The starting design is a 124-residue nanobody set against a MarR family winged helix-turn-helix transcriptional regulator from Eubacteriales. Every complex described here is a computer model, and every binding outcome is a prediction drawn from such models, with nothing measured.

Target sequence: MYNLTHTQFVILAVIEELTEQKICVTQKKISDFSMIDVMTISSTVRLLEKKELICRLPSKTDTRANSLSNTKVGKETLSKAVKTVDKIDAEFFFENKQKNTDFQKDLLRLIRKNKEI

Starting nanobody, numbered sequentially along the chain rather than by an antibody scheme: QVKLEESGGGLVQAGGSLRLSCAASERASSIYYMAWFRQAPGAEREFVAVISGLGGYTYYADSVKGRFTISRDNAKVTVYLQMNNLKREDTAVYFCAVDLDGGGDIYDGRDAYWGQGTQVTVSS

Structure prediction before any mutation:
């Protein structure tokens, strides 16, 4: 059971994937990876920060943007959402969106990887 | 119209402890982060610690990790900095900062609201 919109779920998943790749997670990178416009990313990130599902860490790179990170609660919420999606209609849900972006293929790979753990 | 009032500074002997407080005029629902910074004489202001508006996340500068604890009072919009095992290097003016915008600049203080500061002096 989780209380996430589709966009919120996507952002948590992208942050987790980019973090695993050891990439500094900026809003621009989330927008590029998800193909969601930067204005929607910005507003949704603020909501996720208010819920404390994500937080900011100091960037170790030369950018002036902080790196976004999933909190412990954010990771737990994402994990529950991934299991619920697989339990209900994971293939149907992602099949309906798959032909629009390469992102959905990467998201399915991330979900499968998390289930092996 | 954000008003921040720091208190709790003073003179303390090395190895001692001190607790700083900062009261904010805004409600907790308006605050993304509350943080402490410090500025030693002749140095640039540096980040010390941050806590999220609901208190679920904290982060510390390496120089104070394990010695300082940031916390908050849920009923009052007040942030605390418990400083233990104080060293001469901790001597500075300590500033409270609040981020109301989001967007993640709390670590360098950009777009933050600031208090006037409270002096902490650590003697040997």
């Amino acid at each position: 059971m989780y209380n996430l919109t589709h966009t919120q779920f996507v952002i948590l998943a992208v942050i987790e994937e980019l973090t695993e790749q050891k990439i500094c997670v900026t809003q621009k990178k989330i927008s590029d990876f998800s193909m969601i416009d930067v204005m929607t990313i910005s507003s949704t990130v603020r909501l996720l920060e208010k819920k404390e599902l994500i937080c900011r860490l100091p960037s170790k790179t030369d950018t002036r943007a902080n790196s976004l990170s999933n909190t412990k609660v954010g990771k737990e919420t994402l994990s529950k959402a991934v299991k619920t999606v697989d339990k209900i209609d994971a293939e149907f849900f992602f099949e309906n969106k798959q032909k629009n972006t390469d992102f959905q293929k990467d998201l399915l790979r991330l979900i499968r990887k998390n289930k092996e753990i | 119209q954000v008003k921040l009032e720091e208190s709790g500074g003073g003179l303390v002997q090395a190895g001692g402890s001190l607790r700083l407080s900062c009261a904010a005029s805004e409600r907790a629902s308006s605050i993304y982060y509350m943080a402490w910074f410090r500025q030693a004489p002749g140095a640039e202001r540096e980040f010390v610690a941050v806590i999220s508006g609901l208190g679920g996340y904290t982060y510390y500068a390496d120089s104070v990790k394990g010695r300082f604890t940031i916390s908050r009072d849920n009923a009052k919009v007040t942030v605390y900095l418990q400083m233990n095992n104080l060293k001469r290097e901790d001597t500075a003016v300590y500033f409270c900062a609040v981020d109301l915008d989001g967007g993640g600049d709390i670590y360098d203080g950009r777009d933050a609201y600031w208090g006037q500061g409270t002096q902490v002096t650590v003697s040997s």

The nanobody lies across a target helix and the strands and loop that follow it. In CDR1, Tyr32 rests against the target's Arg46, Glu49 and Lys50, while Tyr33 hydrogen-bonds to Glu49 and the backbone of Arg56. CDR2 gathers around the target's Glu52 and extends Tyr57 and Tyr59 over the strand from Cys55 to Pro58. From CDR3, Tyr107 covers the same strand and Arg110 reaches the target's Arg64. Each mutant is built on and compared with the incumbent, the best design up to that point.

The first mutant is Ile106Thr, at a CDR3 position with no steady hold on the target. Once it is in the sequence, affinity is predicted to be far lower, and the model finds no convincing way to seat the nanobody. Target contacts do not explain this. The isoleucine may support the loop's shape in a way that the smaller, more polar threonine cannot.

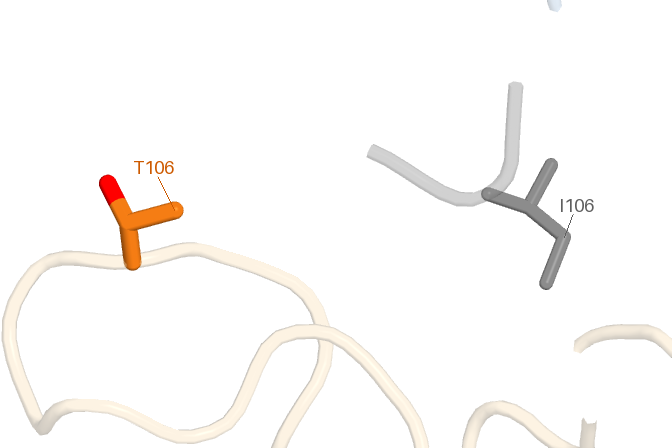
Ile106Thr laid onto the earlier pose, with the old side chain gray and the new one orange; target residues, blue in these close-ups, are too distant to be drawn here. Each close-up shows one of several predicted models, with close polar atoms joined by dashes; the description keeps to bonds found in a majority of the models.

Arg110Asp reverses the charge of a CDR3 residue that hydrogen-bonds to the backbone of the target's Arg64 and sits near its positive side chain. Following this substitution, the nanobody is expected to bind much more weakly, with no reliable pose. Relieving the repulsion looks attractive, but aspartate is short and cannot donate a hydrogen bond, which may matter more. Arg110 stays.

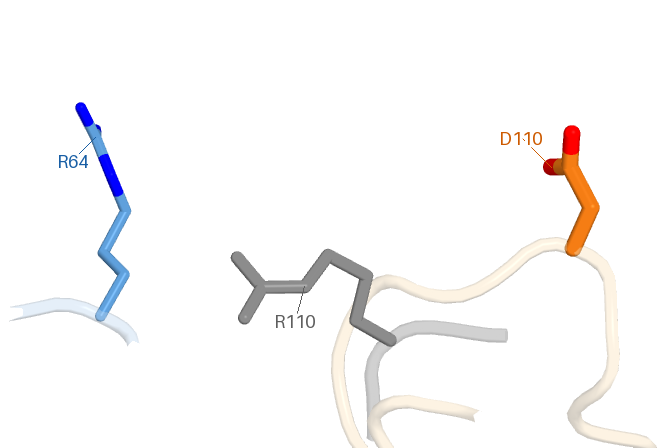
Arg110Asp laid onto the earlier pose, with the target's Arg64.

Tyr57Phe removes the hydroxyl from a CDR2 ring that packs against the target's Cys55 and Leu57 and bonds to the backbone of Arg56. In the modelled complex, this helps binding, and the mutant becomes the incumbent. Phenylalanine keeps the packing and gives up the hydrogen bond. Elsewhere, the binder's Tyr33 settles against Glu49, the backbone of its Asp101 bonds to Arg46, and its Arg110 no longer crowds Arg64. The gain may come from this resettling of the interface.

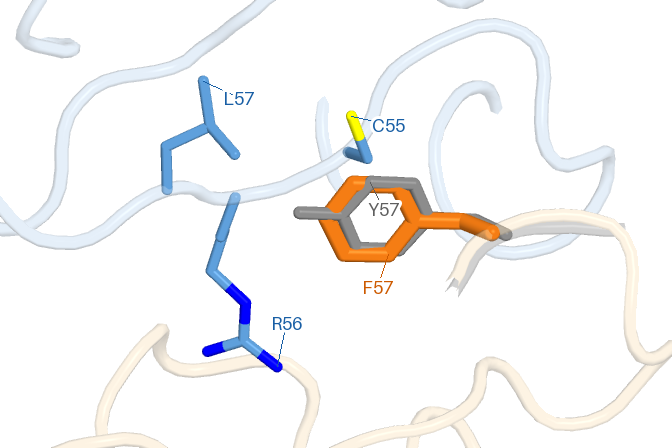
Tyr57Phe with the target's Cys55, Arg56 and Leu57.

Asp108Arg changes a CDR3 residue that makes no lasting target contact. Placed in the incumbent, it shifts predicted binding favorably and is carried forward. The arginine hydrogen-bonds to the target's Asn66 and the backbone of Thr63, and lies against Arg64. Its length and hydrogen-bond donors probably let it engage a loop that aspartate could not, despite the positive charge nearby.

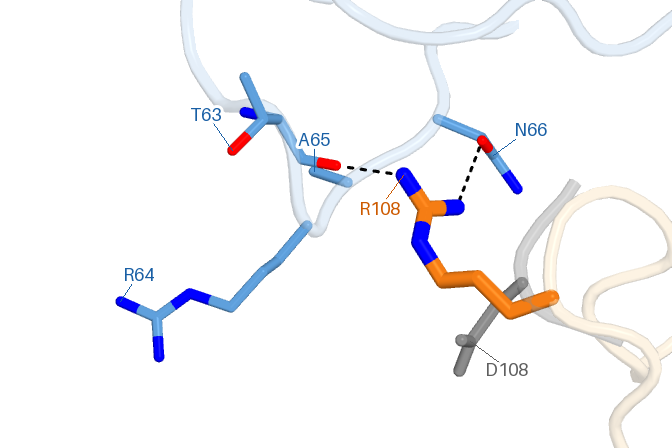
Asp108Arg with the target's Thr63, Arg64, Ala65 and Asn66.

Ser29Asp alters a CDR1 residue whose backbone bonds to the target's Lys50. Computed binding after the substitution is essentially unchanged, so Ser29 remains. Aspartate makes the same backbone bond and forms no salt bridge with the lysine, which suggests that the side chain contributes little here.

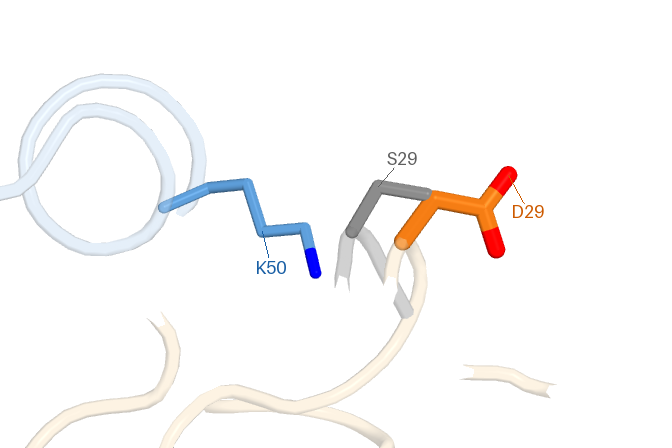
Ser29Asp with the target's Lys50.

Tyr33Gln replaces the CDR1 ring that packs on the target's Glu49 and hydrogen-bonds to both that residue and the Arg56 backbone. This mutant is predicted to bind less avidly than the incumbent and is set aside. Glutamine holds no steady contact. The binder's Tyr32 picks up a bond to Glu49, but the backbone bonds from Ser29 to Lys50 and from Gly102 to Arg56 disappear. Polarity alone seems unable to replace a rigid side chain that spans helix and strand.

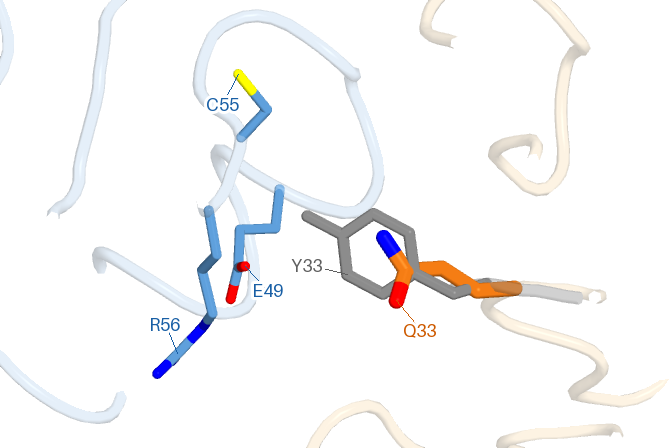
Tyr33Gln with the target's Glu49, Cys55 and Arg56.

Leu54Met changes a CDR2 residue that leans on the target's Glu52 and bonds to it through the backbone. With methionine in place, predicted affinity is about the same, and Leu54 is retained. Both contacts survive, and the side chain also reaches the target's Lys51. Either hydrophobic residue appears adequate, with the extra contact adding little.

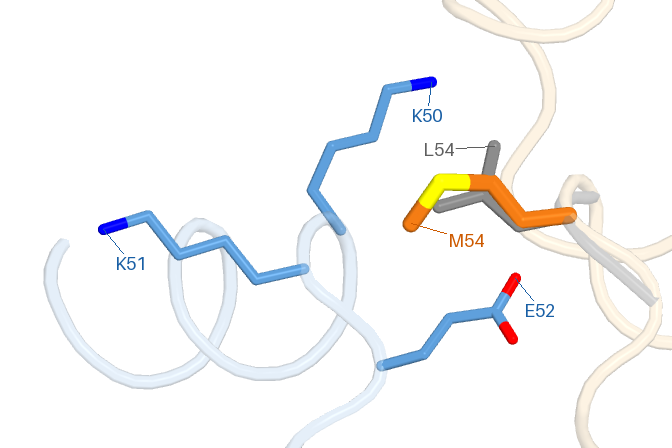
Leu54Met with the target's Lys50, Lys51 and Glu52.

The next mutant combines Ser30Gln, Tyr59Trp and Tyr107Phe. In the incumbent, Ser30 only grazes the target's Lys50, Tyr59 packs against Leu57 and Pro58, and Tyr107 covers Arg56, Leu57, Pro58 and Asn66 while bonding to the Arg56 backbone. Following these substitutions, the nanobody is expected to bind more weakly, and none is kept. Gln30 gains a backbone bond to Lys50 and both new rings preserve the packing, but Phe107 lacks the hydrogen bond. That loss is a plausible cause, though it cannot be separated from the other two changes.

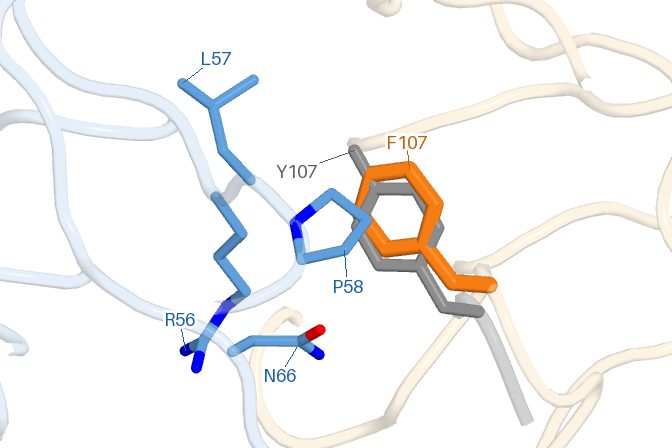
Tyr107Phe with the target's Arg56, Leu57, Pro58 and Asn66.

Ile31Trp, Gly56Glu and Phe57Thr also come together. The binder's Ile31 brushes the target's Lys50, Gly56 makes a backbone bond to Glu52, and Phe57 lies on Cys55 and Leu57. The combination is computed to help binding, and all three substitutions enter the incumbent. Trp31 still hardly meets Lys50. Glu56 keeps the backbone bond and adds packing against Glu52 and Val73, while Thr57 touches only Cys55.

Around them, the binder's Ser30 gains a hydrogen bond to Lys50, its Ser29 and Gly102 lose their backbone bonds, and its Ser52 stops packing on Glu52. A larger residue at 56 beside a smaller one at 57 may fit CDR2 more closely to the target, but no single substitution can be credited.

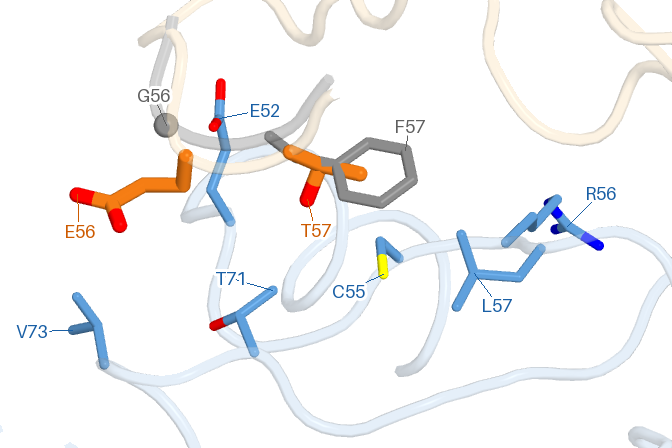
Phe57Thr and Gly56Glu with the target's Glu52, Cys55, Arg56, Leu57, Thr71 and Val73.

Another mutant carries Tyr59Trp, Gly104Gln and Tyr107Trp. The two tyrosines share the target's Leu57 and Pro58, Tyr107 also holds Arg56 and Asn66, and Gly104 just skims Arg56. In the incumbent, these changes shift predicted binding sharply for the worse, leaving no trustworthy pose, and they are dropped. Two larger rings may crowd the strand, or CDR3 may need the flexibility of glycine. Tyr59Trp has now appeared in two losing combinations, but has not been tested alone.

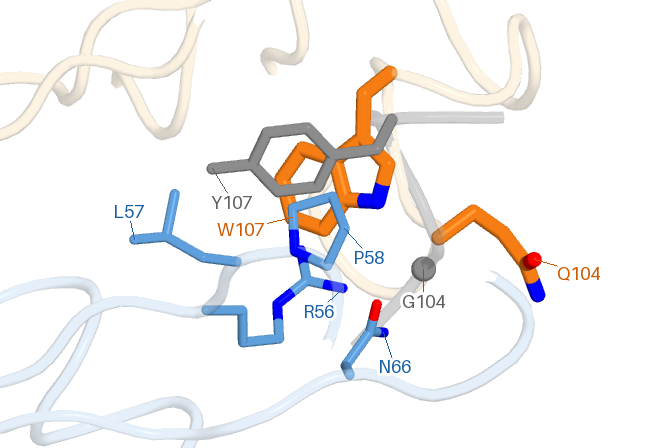
Tyr107Trp and Gly104Gln with the target's Arg56, Leu57, Pro58 and Asn66.

Tyr33His puts a smaller ring at the CDR1 position linking the target's Glu49 to the Arg56 backbone. Modelled binding after this change is greatly reduced, with no dependable placement, so Tyr33 stays. Taken with the glutamine result, this suggests that the site needs tyrosine's full reach and terminal hydroxyl.

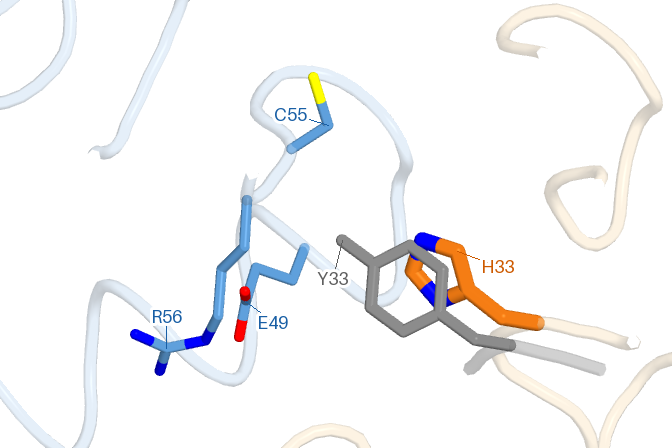
Tyr33His with the target's Glu49, Cys55 and Arg56.

Tyr107Gln removes the CDR3 ring that bonds to the target's Arg56 backbone and spreads over Arg56, Leu57, Pro58 and Asn66. The mutant is predicted to bind far less avidly than the incumbent and is discarded. No convincing complex emerges. Glutamine can form hydrogen bonds but offers no broad, flat face, so the aromatic packing is probably important.

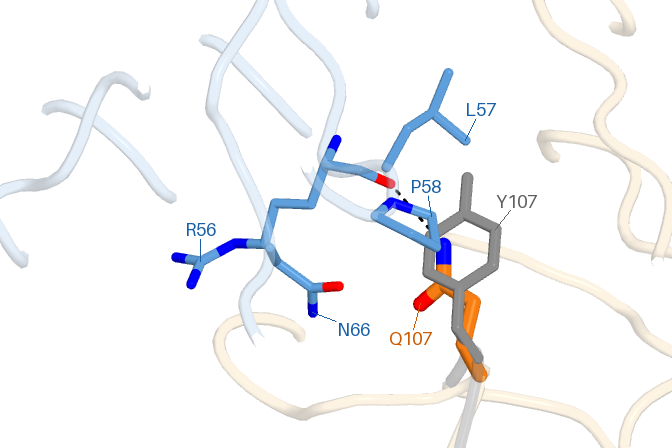
Tyr107Gln with the target's Arg56, Leu57, Pro58 and Asn66.

Asp101Glu lengthens a CDR3 residue whose backbone bonds to the target's Arg46. Once it is introduced, affinity is expected to stay roughly level, and Asp101 is kept. Glutamate repeats the backbone bond without gaining a salt bridge, so the extra length apparently finds no use.

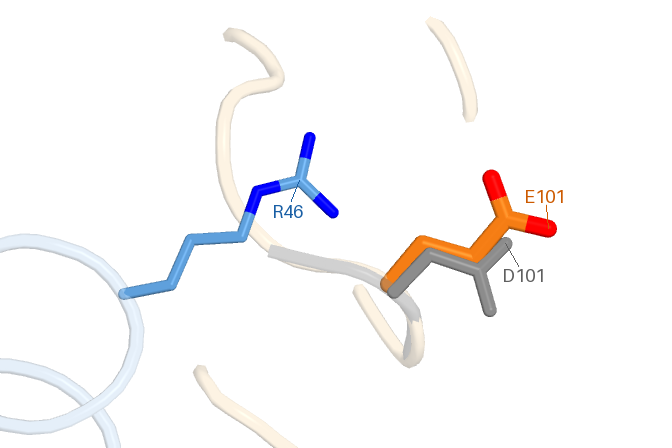
Asp101Glu with the target's Arg46.

Tyr32Gln replaces the CDR1 ring lying against the target's Arg46, Glu49 and Lys50. Following the change, the nanobody is predicted to bind much more weakly, and the model cannot settle on a pose. Although these helix residues are charged, their hydrocarbon stems offer a surface that a ring probably covers better than a flexible amide. Tyr32 is retained.

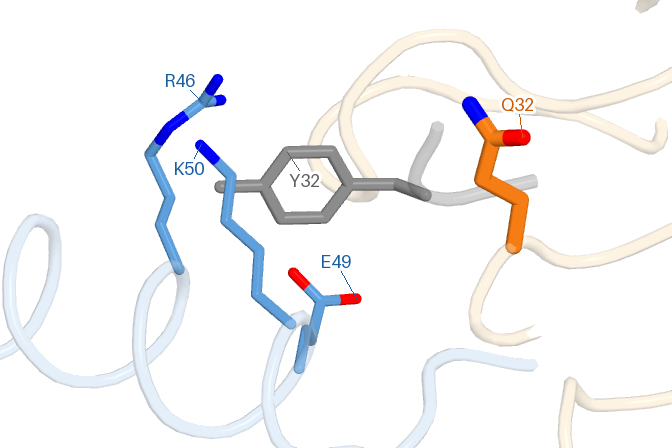
Tyr32Gln with the target's Arg46, Glu49 and Lys50.

Thr57Tyr restores the original residue at a CDR2 position where threonine touches the target's Cys55. By computation, this hurts binding severely and yields no credible pose, so Thr57 remains. Tyrosine was accommodated in the starting design, which points to a change in its surroundings. With Glu56 alongside, the loop may sit in a way that leaves no room for the ring.

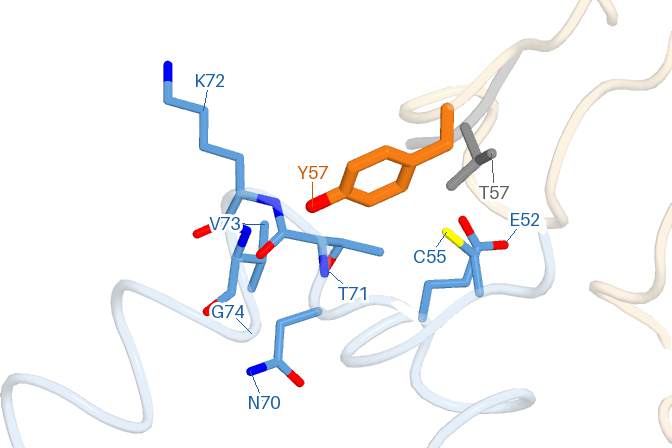
Thr57Tyr laid onto the earlier pose, with the target's Glu52, Cys55 and Asn70 through Gly74.

The best design overall carries Ile31Trp, Gly56Glu, Tyr57Thr and Asp108Arg. It is predicted to bind far better than the start, and its interface is modelled with confidence.

Final sequence: QVKLEESGGGLVQAGGSLRLSCAASERASSWYYMAWFRQAPGAEREFVAVISGLGETTYYADSVKGRFTISRDNAKVTVYLQMNNLKREDTAVYFCAVDLDGGGDIYRGRDAYWGQGTQVTVSS

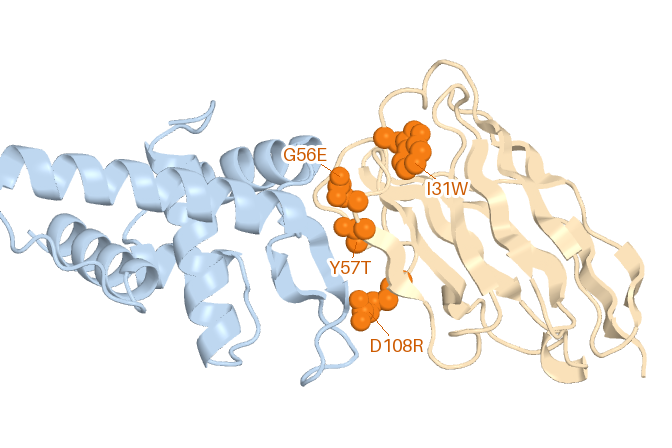
The whole final complex, with the target pale blue, the binder pale orange and side chains that differ from the start as orange spheres.

Against this target, the predictions favor tyrosine at three binder positions: 32 to cover the helix at Arg46, Glu49 and Lys50, 33 to bridge Glu49 and the Arg56 backbone, and 107 to bond to that backbone while covering the strand, with Tyr59 packing nearby. They favor a long hydrogen-bond donor, arginine, at binder position 108 for the target's Thr63 to Asn66. In CDR2, they favor keeping the hydrogen bonds around the target's Glu52, with Glu56 reaching Val73 and a small Thr57 on Cys55, a pair supported only in combination with Trp31.

Binder positions 29, 54 and 101, which bond through their backbones, tolerate the changes tried without predicted gain. The models argue against smaller polar residues at binder positions 32, 33 and 107, tyrosine at 57 in the final setting, and aspartate at 110. They also favor leaving the binder's Ile106 in place, even though it shows no steady contact with the target.